How can a small protein grip a helix whose exposed face mixes greasy side chains with charged ones? The site on this target, a bacterial YkgJ family cysteine cluster protein, posed that problem. Leucines and alanines formed a nonpolar strip, bordered by acidic residues and ending near an arginine and a glutamine. Covering such a strip sheds water favorably, but burying the neighboring charges without partners is costly.

Target sequence: MKHPEEHAAKSTSLLELDVLAIYAEADAEVRQAGPVCLSSGKCCRFKEYDHTLFISSIEAAVLLKHAPAYEKPTDSGFCPFQKENLCTAREPRPLGCRIYFCDQGYQGKMLELSEKFTRKLKDLADEKQLPWHYAPLHHFLDHPENASPL

Starting binder, a 69-residue minibinder: GRIRFFDIRHKDENGEEVTYHVVARKNEETGEYEYRVVLEHMEKDKRVKMIPPSEIPEEVREIVERALQ

All structures and binding outcomes described here were computed, and none was measured.

The starting binder laid a four-stranded sheet against the helix. Its I3, F5, V23, V38, V48 and M50 supplied nonpolar packing, while its R25, R36 and E40 formed salt bridges with target E16, D18 and R31, respectively. Each round mutated the reference, meaning the best design so far, and was judged against it. All mutations were in the binder.

## Round 1: positions 40 and 46

E40->W + K46->H was predicted to be very harmful. Binder E40, on strand 3, had paired with target R31, hydrogen-bonded to target Q32 and packed against target A28 and Q32. Binder K46 had leaned on that same glutamine from a loop. The mutant could not be placed reliably on the target. Tryptophan cannot replace a carboxylate in a salt bridge, which suggests a cause, although either mutation could have contributed.

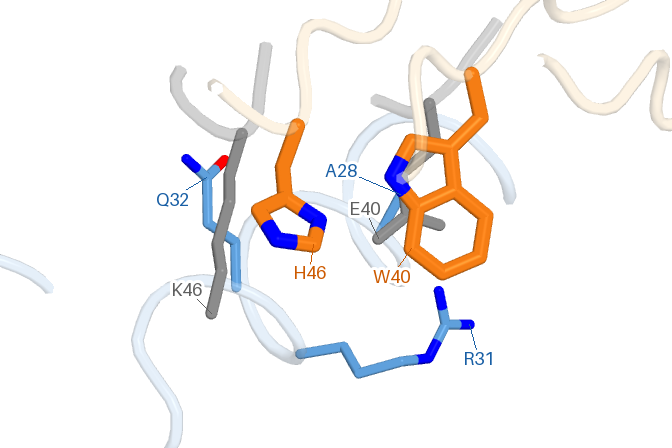
E40->W + K46->H with target A28, R31 and Q32, showing old side chains in gray, new ones in orange and target residues in blue. Each close-up shows one of several predicted models, with close polar atoms joined by dashes; the text goes by what most predictions agree on, which may be fewer bonds.

## Round 2: positions 3 and 40

The pair I3->V + E40->W was also predicted to be severely harmful. Binder I3 had rested against target E16 and L20, toward the opposite end of the site from binder E40. No dependable binding arrangement emerged. Valine is a carbon shorter than isoleucine and may have loosened that packing, but its effect could not be separated from the tryptophan's.

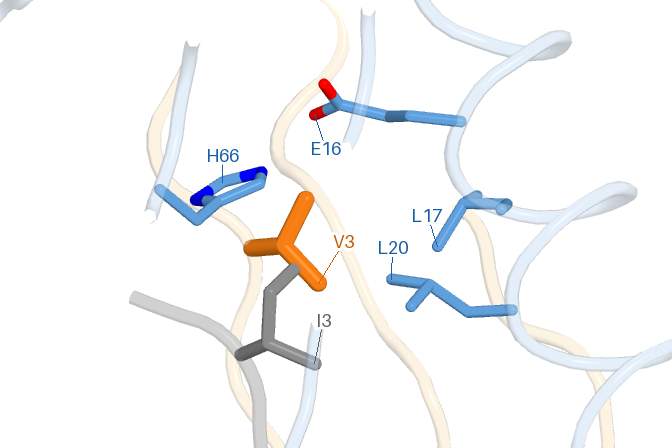
I3->V with target E16, L17, L20 and H66.

## Round 3: position 40

On its own, E40->L was predicted to be highly harmful. The binder's placement again became uncertain, this time through a single mutation. Leucine is roughly the size of glutamate but can neither pair with target R31 nor hydrogen-bond to target Q32 through its side chain. The position therefore seemed to need polar chemistry as well as bulk.

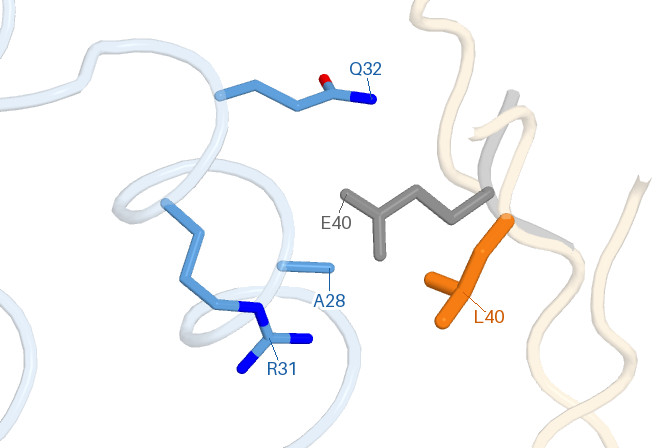
E40->L with target A28, R31 and Q32.

## Round 4: positions 17 and 50

E17->N + M50->Q was predicted to be helpful, and both mutations entered the reference. Binder position 17 had no stable contact with the target before or after. Binder M50, on strand 4, had packed against target A21 and I22, whereas the glutamine only grazed those residues and target E25. Elsewhere, binder R25 gained packing against target E16.

A neutral amide may suit the border between the nonpolar strip and its acidic edge. Removing the negative charge at binder position 17 may also have eased long-range repulsion from the acidic helix. Neither mutation was tested alone, so neither can be singled out.

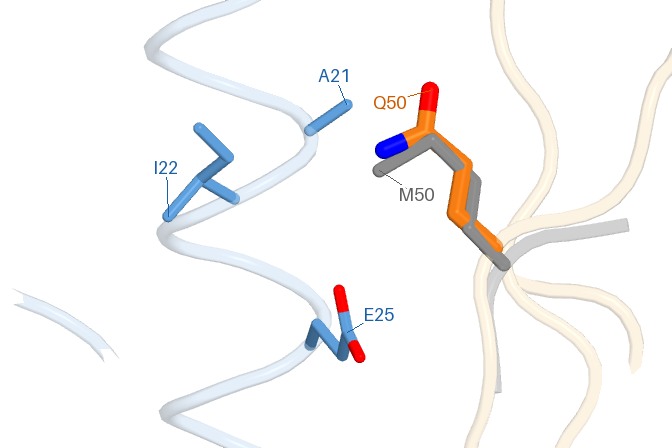
M50->Q with target A21, I22 and E25.

## Round 5: position 41

H41->E was predicted to be very harmful relative to the new reference. Binder H41 had hydrogen-bonded to target Q32 through its backbone, and the mutant had no well-defined position on the target. Glutamate has the same backbone, so that contact alone does not explain the result. Another negative charge beside binder E40 may have disturbed the strand.

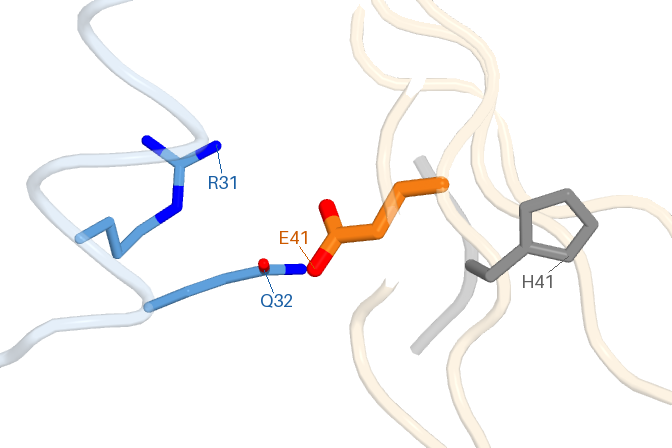
H41->E, laid onto the earlier design's pose, with target R31 and Q32.

## Round 6: positions 42 and 49

Together, M42->L + K49->R were predicted to be strongly harmful. Binder M42 had sat in a loop without lasting target contact, and binder K49, on strand 4, had only brushed target E25. Both substitutions were conservative, yet the complex could no longer be modelled with confidence. The old contacts offered no clear reason.

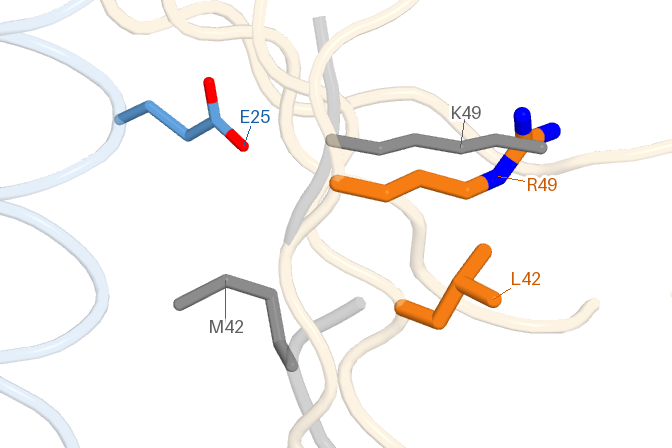
M42->L + K49->R, laid onto the earlier design's pose, with target E25.

## Round 7: positions 36 and 50

The prediction for R36->K + Q50->K was that it would be very harmful. Binder R36, on strand 3, had lain across target L17 and A21 while forming a salt bridge with target D18. Lysine kept these interactions and also packed against the aspartate. Binder K50 exchanged the glutamine's light contacts for its own bridge to target D18.

Meanwhile, packing was lost between binder V23 and target L17, binder R25 and target E16, and binder V38 and target A24. Lysines converging on the same carboxylate may have shifted the sheet. An added salt bridge did not guarantee a better design.

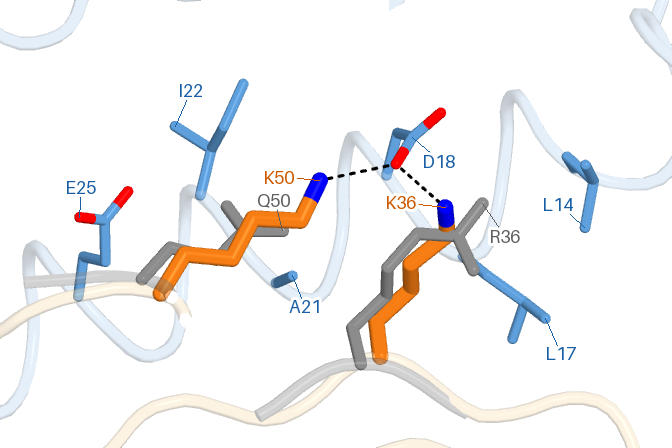
R36->K + Q50->K with target L14, L17, D18, A21, I22 and E25.

## Round 8: positions 25 and 36

R25->F + R36->Q was predicted to be severely harmful. Binder R25, on strand 2, had bridged to target E16 and hydrogen-bonded to the backbone of target S13, although it also lay near the like charge of target K65. Binder R36 had paired with target D18. With both arginines replaced, no reliable complex was found, plausibly because neutral side chains could not complement this acidic stretch.

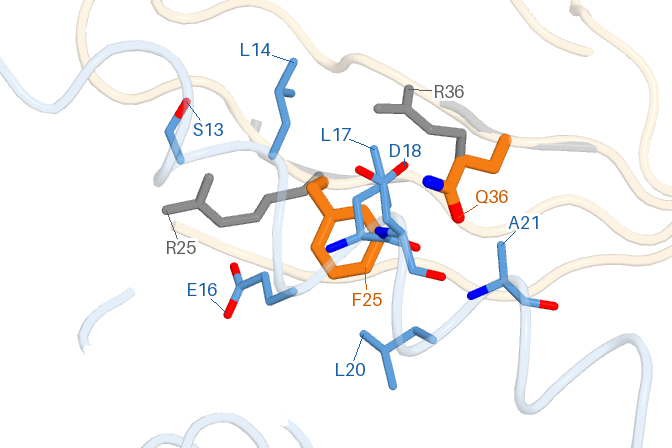
R25->F + R36->Q, laid onto the earlier design's pose, with target S13, L14, E16, L17, D18, L20 and A21.

## Round 9: positions 27 and 35

Introducing N27->R + Y35->E was predicted to be highly harmful. Binder N27 had made no persistent target contact, and binder Y35 had only skimmed target L17, so direct contacts did little to explain why the mutant's placement became uncertain. Swapping an aromatic strand residue for a charged one might have weakened the binder's own fold, but the arginine could also have mattered.

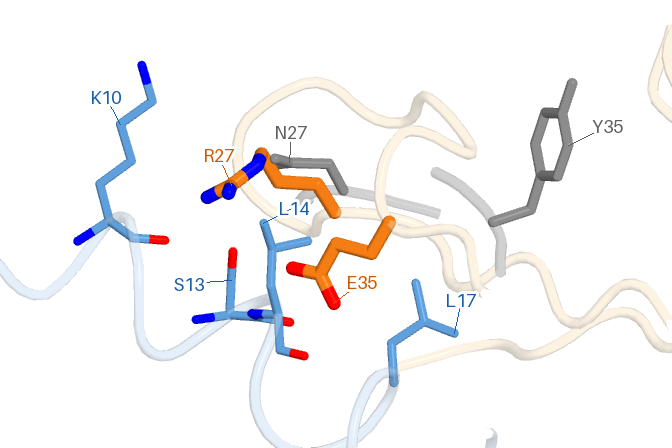
N27->R + Y35->E, laid onto the earlier design's pose, with target K10, S13, L14 and L17.

## Round 10: positions 34 and 40

E34->S + E40->L was predicted to be very harmful. Binder E34 had packed against target L14, while binder E40 still engaged target R31 and Q32. The mutant lacked a trustworthy binding geometry. The leucine had already been damaging alone in round 3, so this showed only that the small serine did not rescue it.

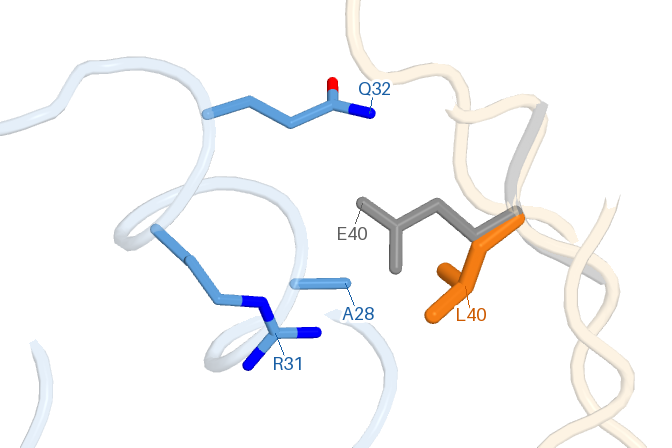
E40->L, laid onto the earlier design's pose, with target A28, R31 and Q32.

## Round 11: position 42

Tested alone, M42->L was predicted to be harmless, with essentially no change, and the reference kept its methionine. Neither side chain made steady contact with the target. This suggested that the damage in round 6 came from K49->R, either by itself or in combination with the leucine.

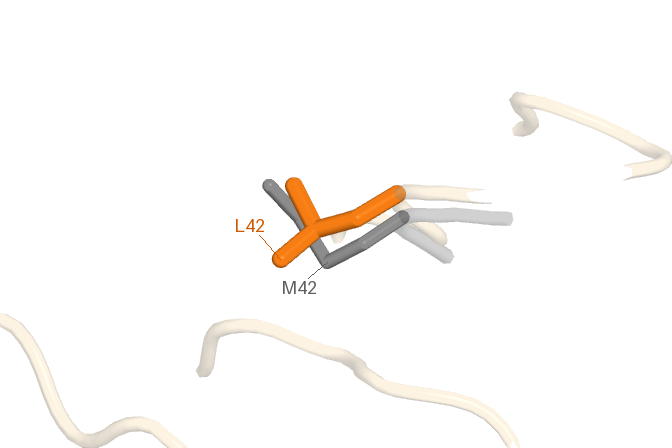
M42->L, with no target residue close enough to be drawn.

## Round 12: position 36

R36->V was predicted to be strongly harmful. The arginine's long chain had covered target L17 and A21 while its charged tip reached target D18. Valine suits a strand but offers neither that reach nor that charge, which probably explains why the mutant could not be positioned with confidence.

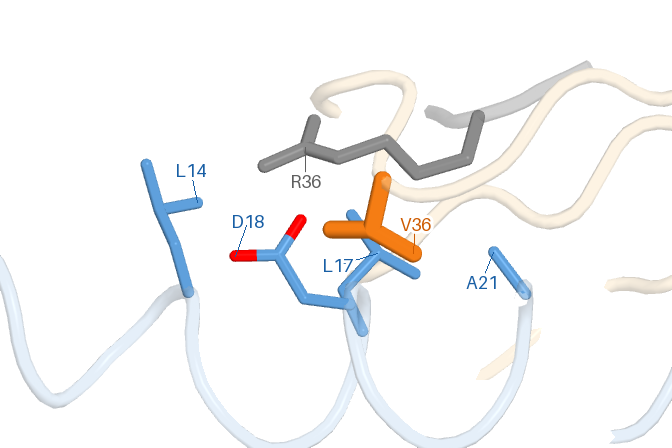
R36->V, laid onto the earlier design's pose, with target L14, L17, D18 and A21.

## Round 13: position 48

The enlargement V48->F was predicted to be very harmful. From strand 4, phenylalanine packed against target E25, A28 and E29, as valine had. The differences appeared at the far end of the interface. Binder I3 left target E16 for target H66, E91 and P92, binder V23 lost target L17, and binder R25 lost its hydrogen bond to target S13. The bulky ring may have acted as a wedge, tilting the sheet on the helix.

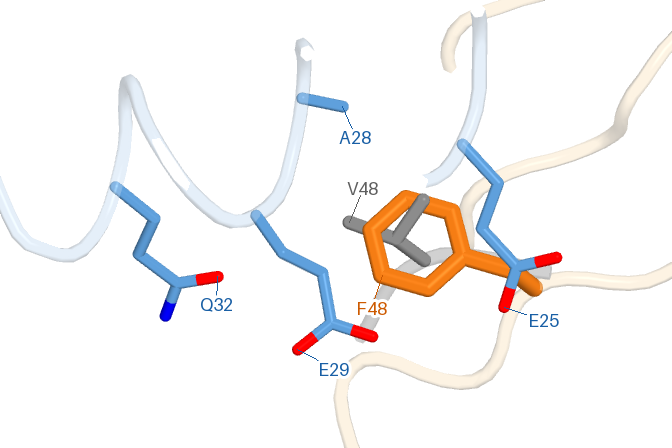
V48->F with target E25, A28, E29 and Q32.

## Round 14: positions 34 and 40

E34->D + E40->L was predicted to be severely harmful. Aspartate preserved the charge of the binder residue that had touched target L14, but leucine again removed the polar partner of target R31 and Q32. As with every variant lacking binder E40, no convincing bound arrangement appeared. The aspartate's own effect remained unknown.

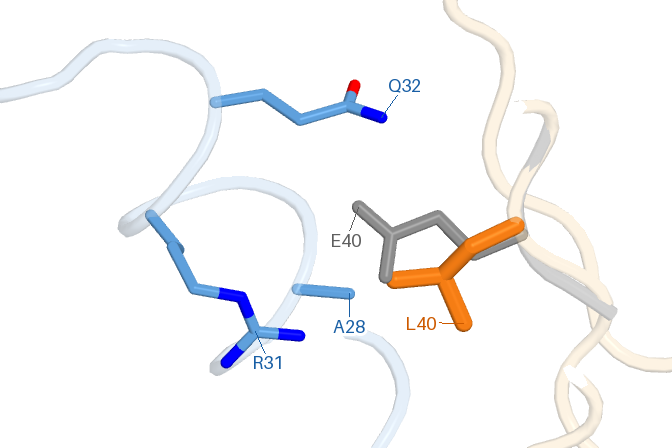
E40->L, laid onto the earlier design's pose, with target A28, R31 and Q32.

## Round 15: position 56

I56->L was predicted to be helpful and was carried into the reference. This loop position had no stable target contact with either side chain, but the interface adjusted. Binder I3 and R25 now packed against target L17 in place of binder V23, and binder Q50 gained a hydrogen bond to target E25. Binder R25 also ceased to lie near the positive target K65, and gave up its packing on target E16 while keeping the salt bridge. Leucine's different branching may have altered the binder's internal packing and so reseated the sheet.

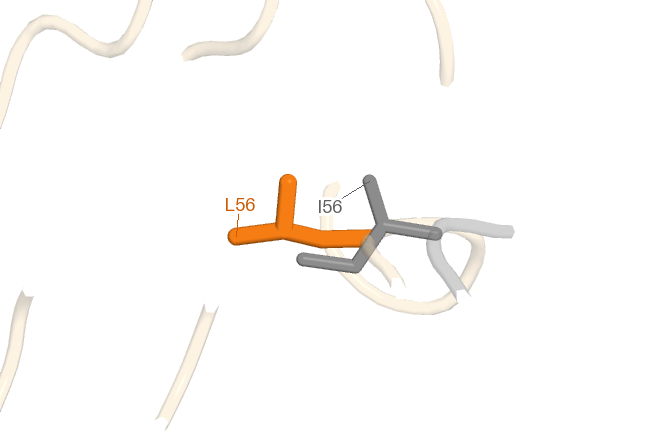
I56->L, with no target residue close enough to be drawn.

## Round 16: position 5

Against the updated reference, F5->Q was predicted to be harmful. Binder F5, on strand 1, had packed against target L20 and the target loop residue E91, whereas glutamine just brushed the leucine. Binder I3 lost target L17, binder Q50 lost its hydrogen bond to target E25, and binder R25 again approached target K65. A polar amide may have been a poor fit beside the nonpolar strip.

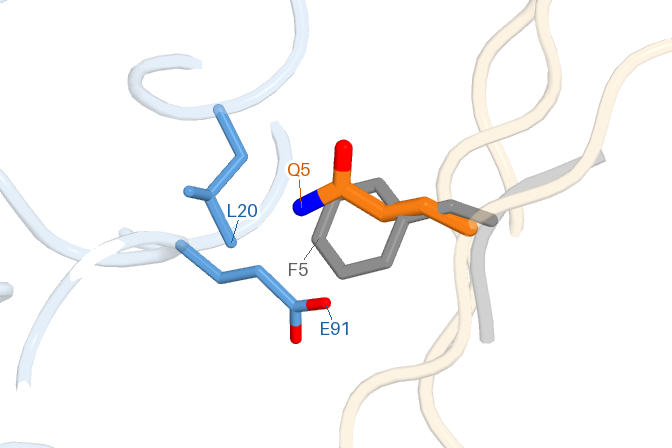
F5->Q with target L20 and E91.

## Round 17: position 5

F5->I was predicted to be harmless, leaving the design about level with the reference, which kept phenylalanine. Isoleucine made no lasting target contact, and binder V38 lost its packing against target A24. The ring's contacts with target L20 and E91 thus seemed dispensable, so their loss alone could not explain round 16. Nonpolar character, perhaps supporting the binder's own sheet, fitted both results better.

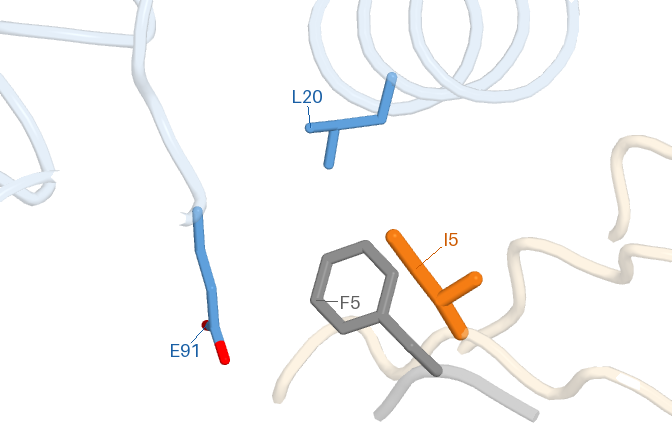
F5->I with target L20 and E91.

## The final design

The best design came from round 15 and carried E17->N + M50->Q + I56->L. It was predicted to be far better than the start, with a confidently modelled interface.

Final sequence: GRIRFFDIRHKDENGENVTYHVVARKNEETGEYEYRVVLEHMEKDKRVKQIPPSELPEEVREIVERALQ

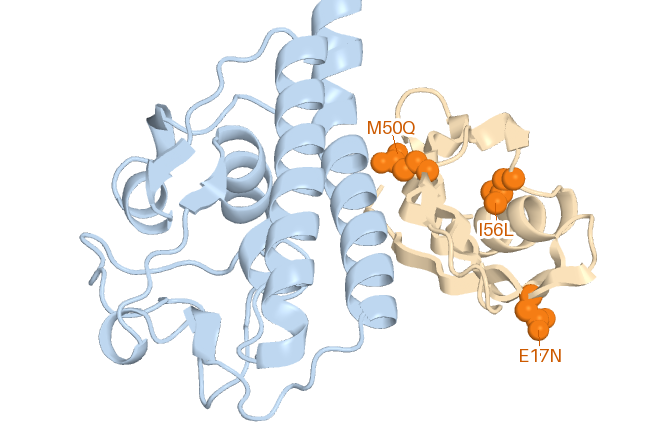
The whole final complex, with the target in pale blue, the binder in pale orange and side chains that differ from the start as orange spheres.

## What this target wants

The predictions favored a sheet with compact nonpolar side chains over the helix and matching charges around them. The clearest preferences were glutamate at binder position 40, facing target R31 and Q32, and a long, positive arginine at binder position 36, crossing target L17 and A21 to reach D18. Binder R25 similarly paired with target E16, although it was never mutated alone.

Binder I3, V23, V38 and V48 carried the packing along the strip, with valine strongly preferred to phenylalanine at position 48. Binder position 5 accepted phenylalanine or isoleucine more readily than glutamine. At the edge, the predictions favored keeping binder H41 and placing glutamine at binder position 50 beside target E25, a mutation tested only together with E17->N. Away from the interface, they favored leucine at binder position 56.

The predictions argued against replacing binder E40 or R36 with uncharged residues, adding aromatic bulk at position 48 or putting glutamate at position 41. They also counselled caution with lysines crowding target D18, and with lightly contacting residues such as binder Y35 and K49, both of which were changed in very harmful pairs.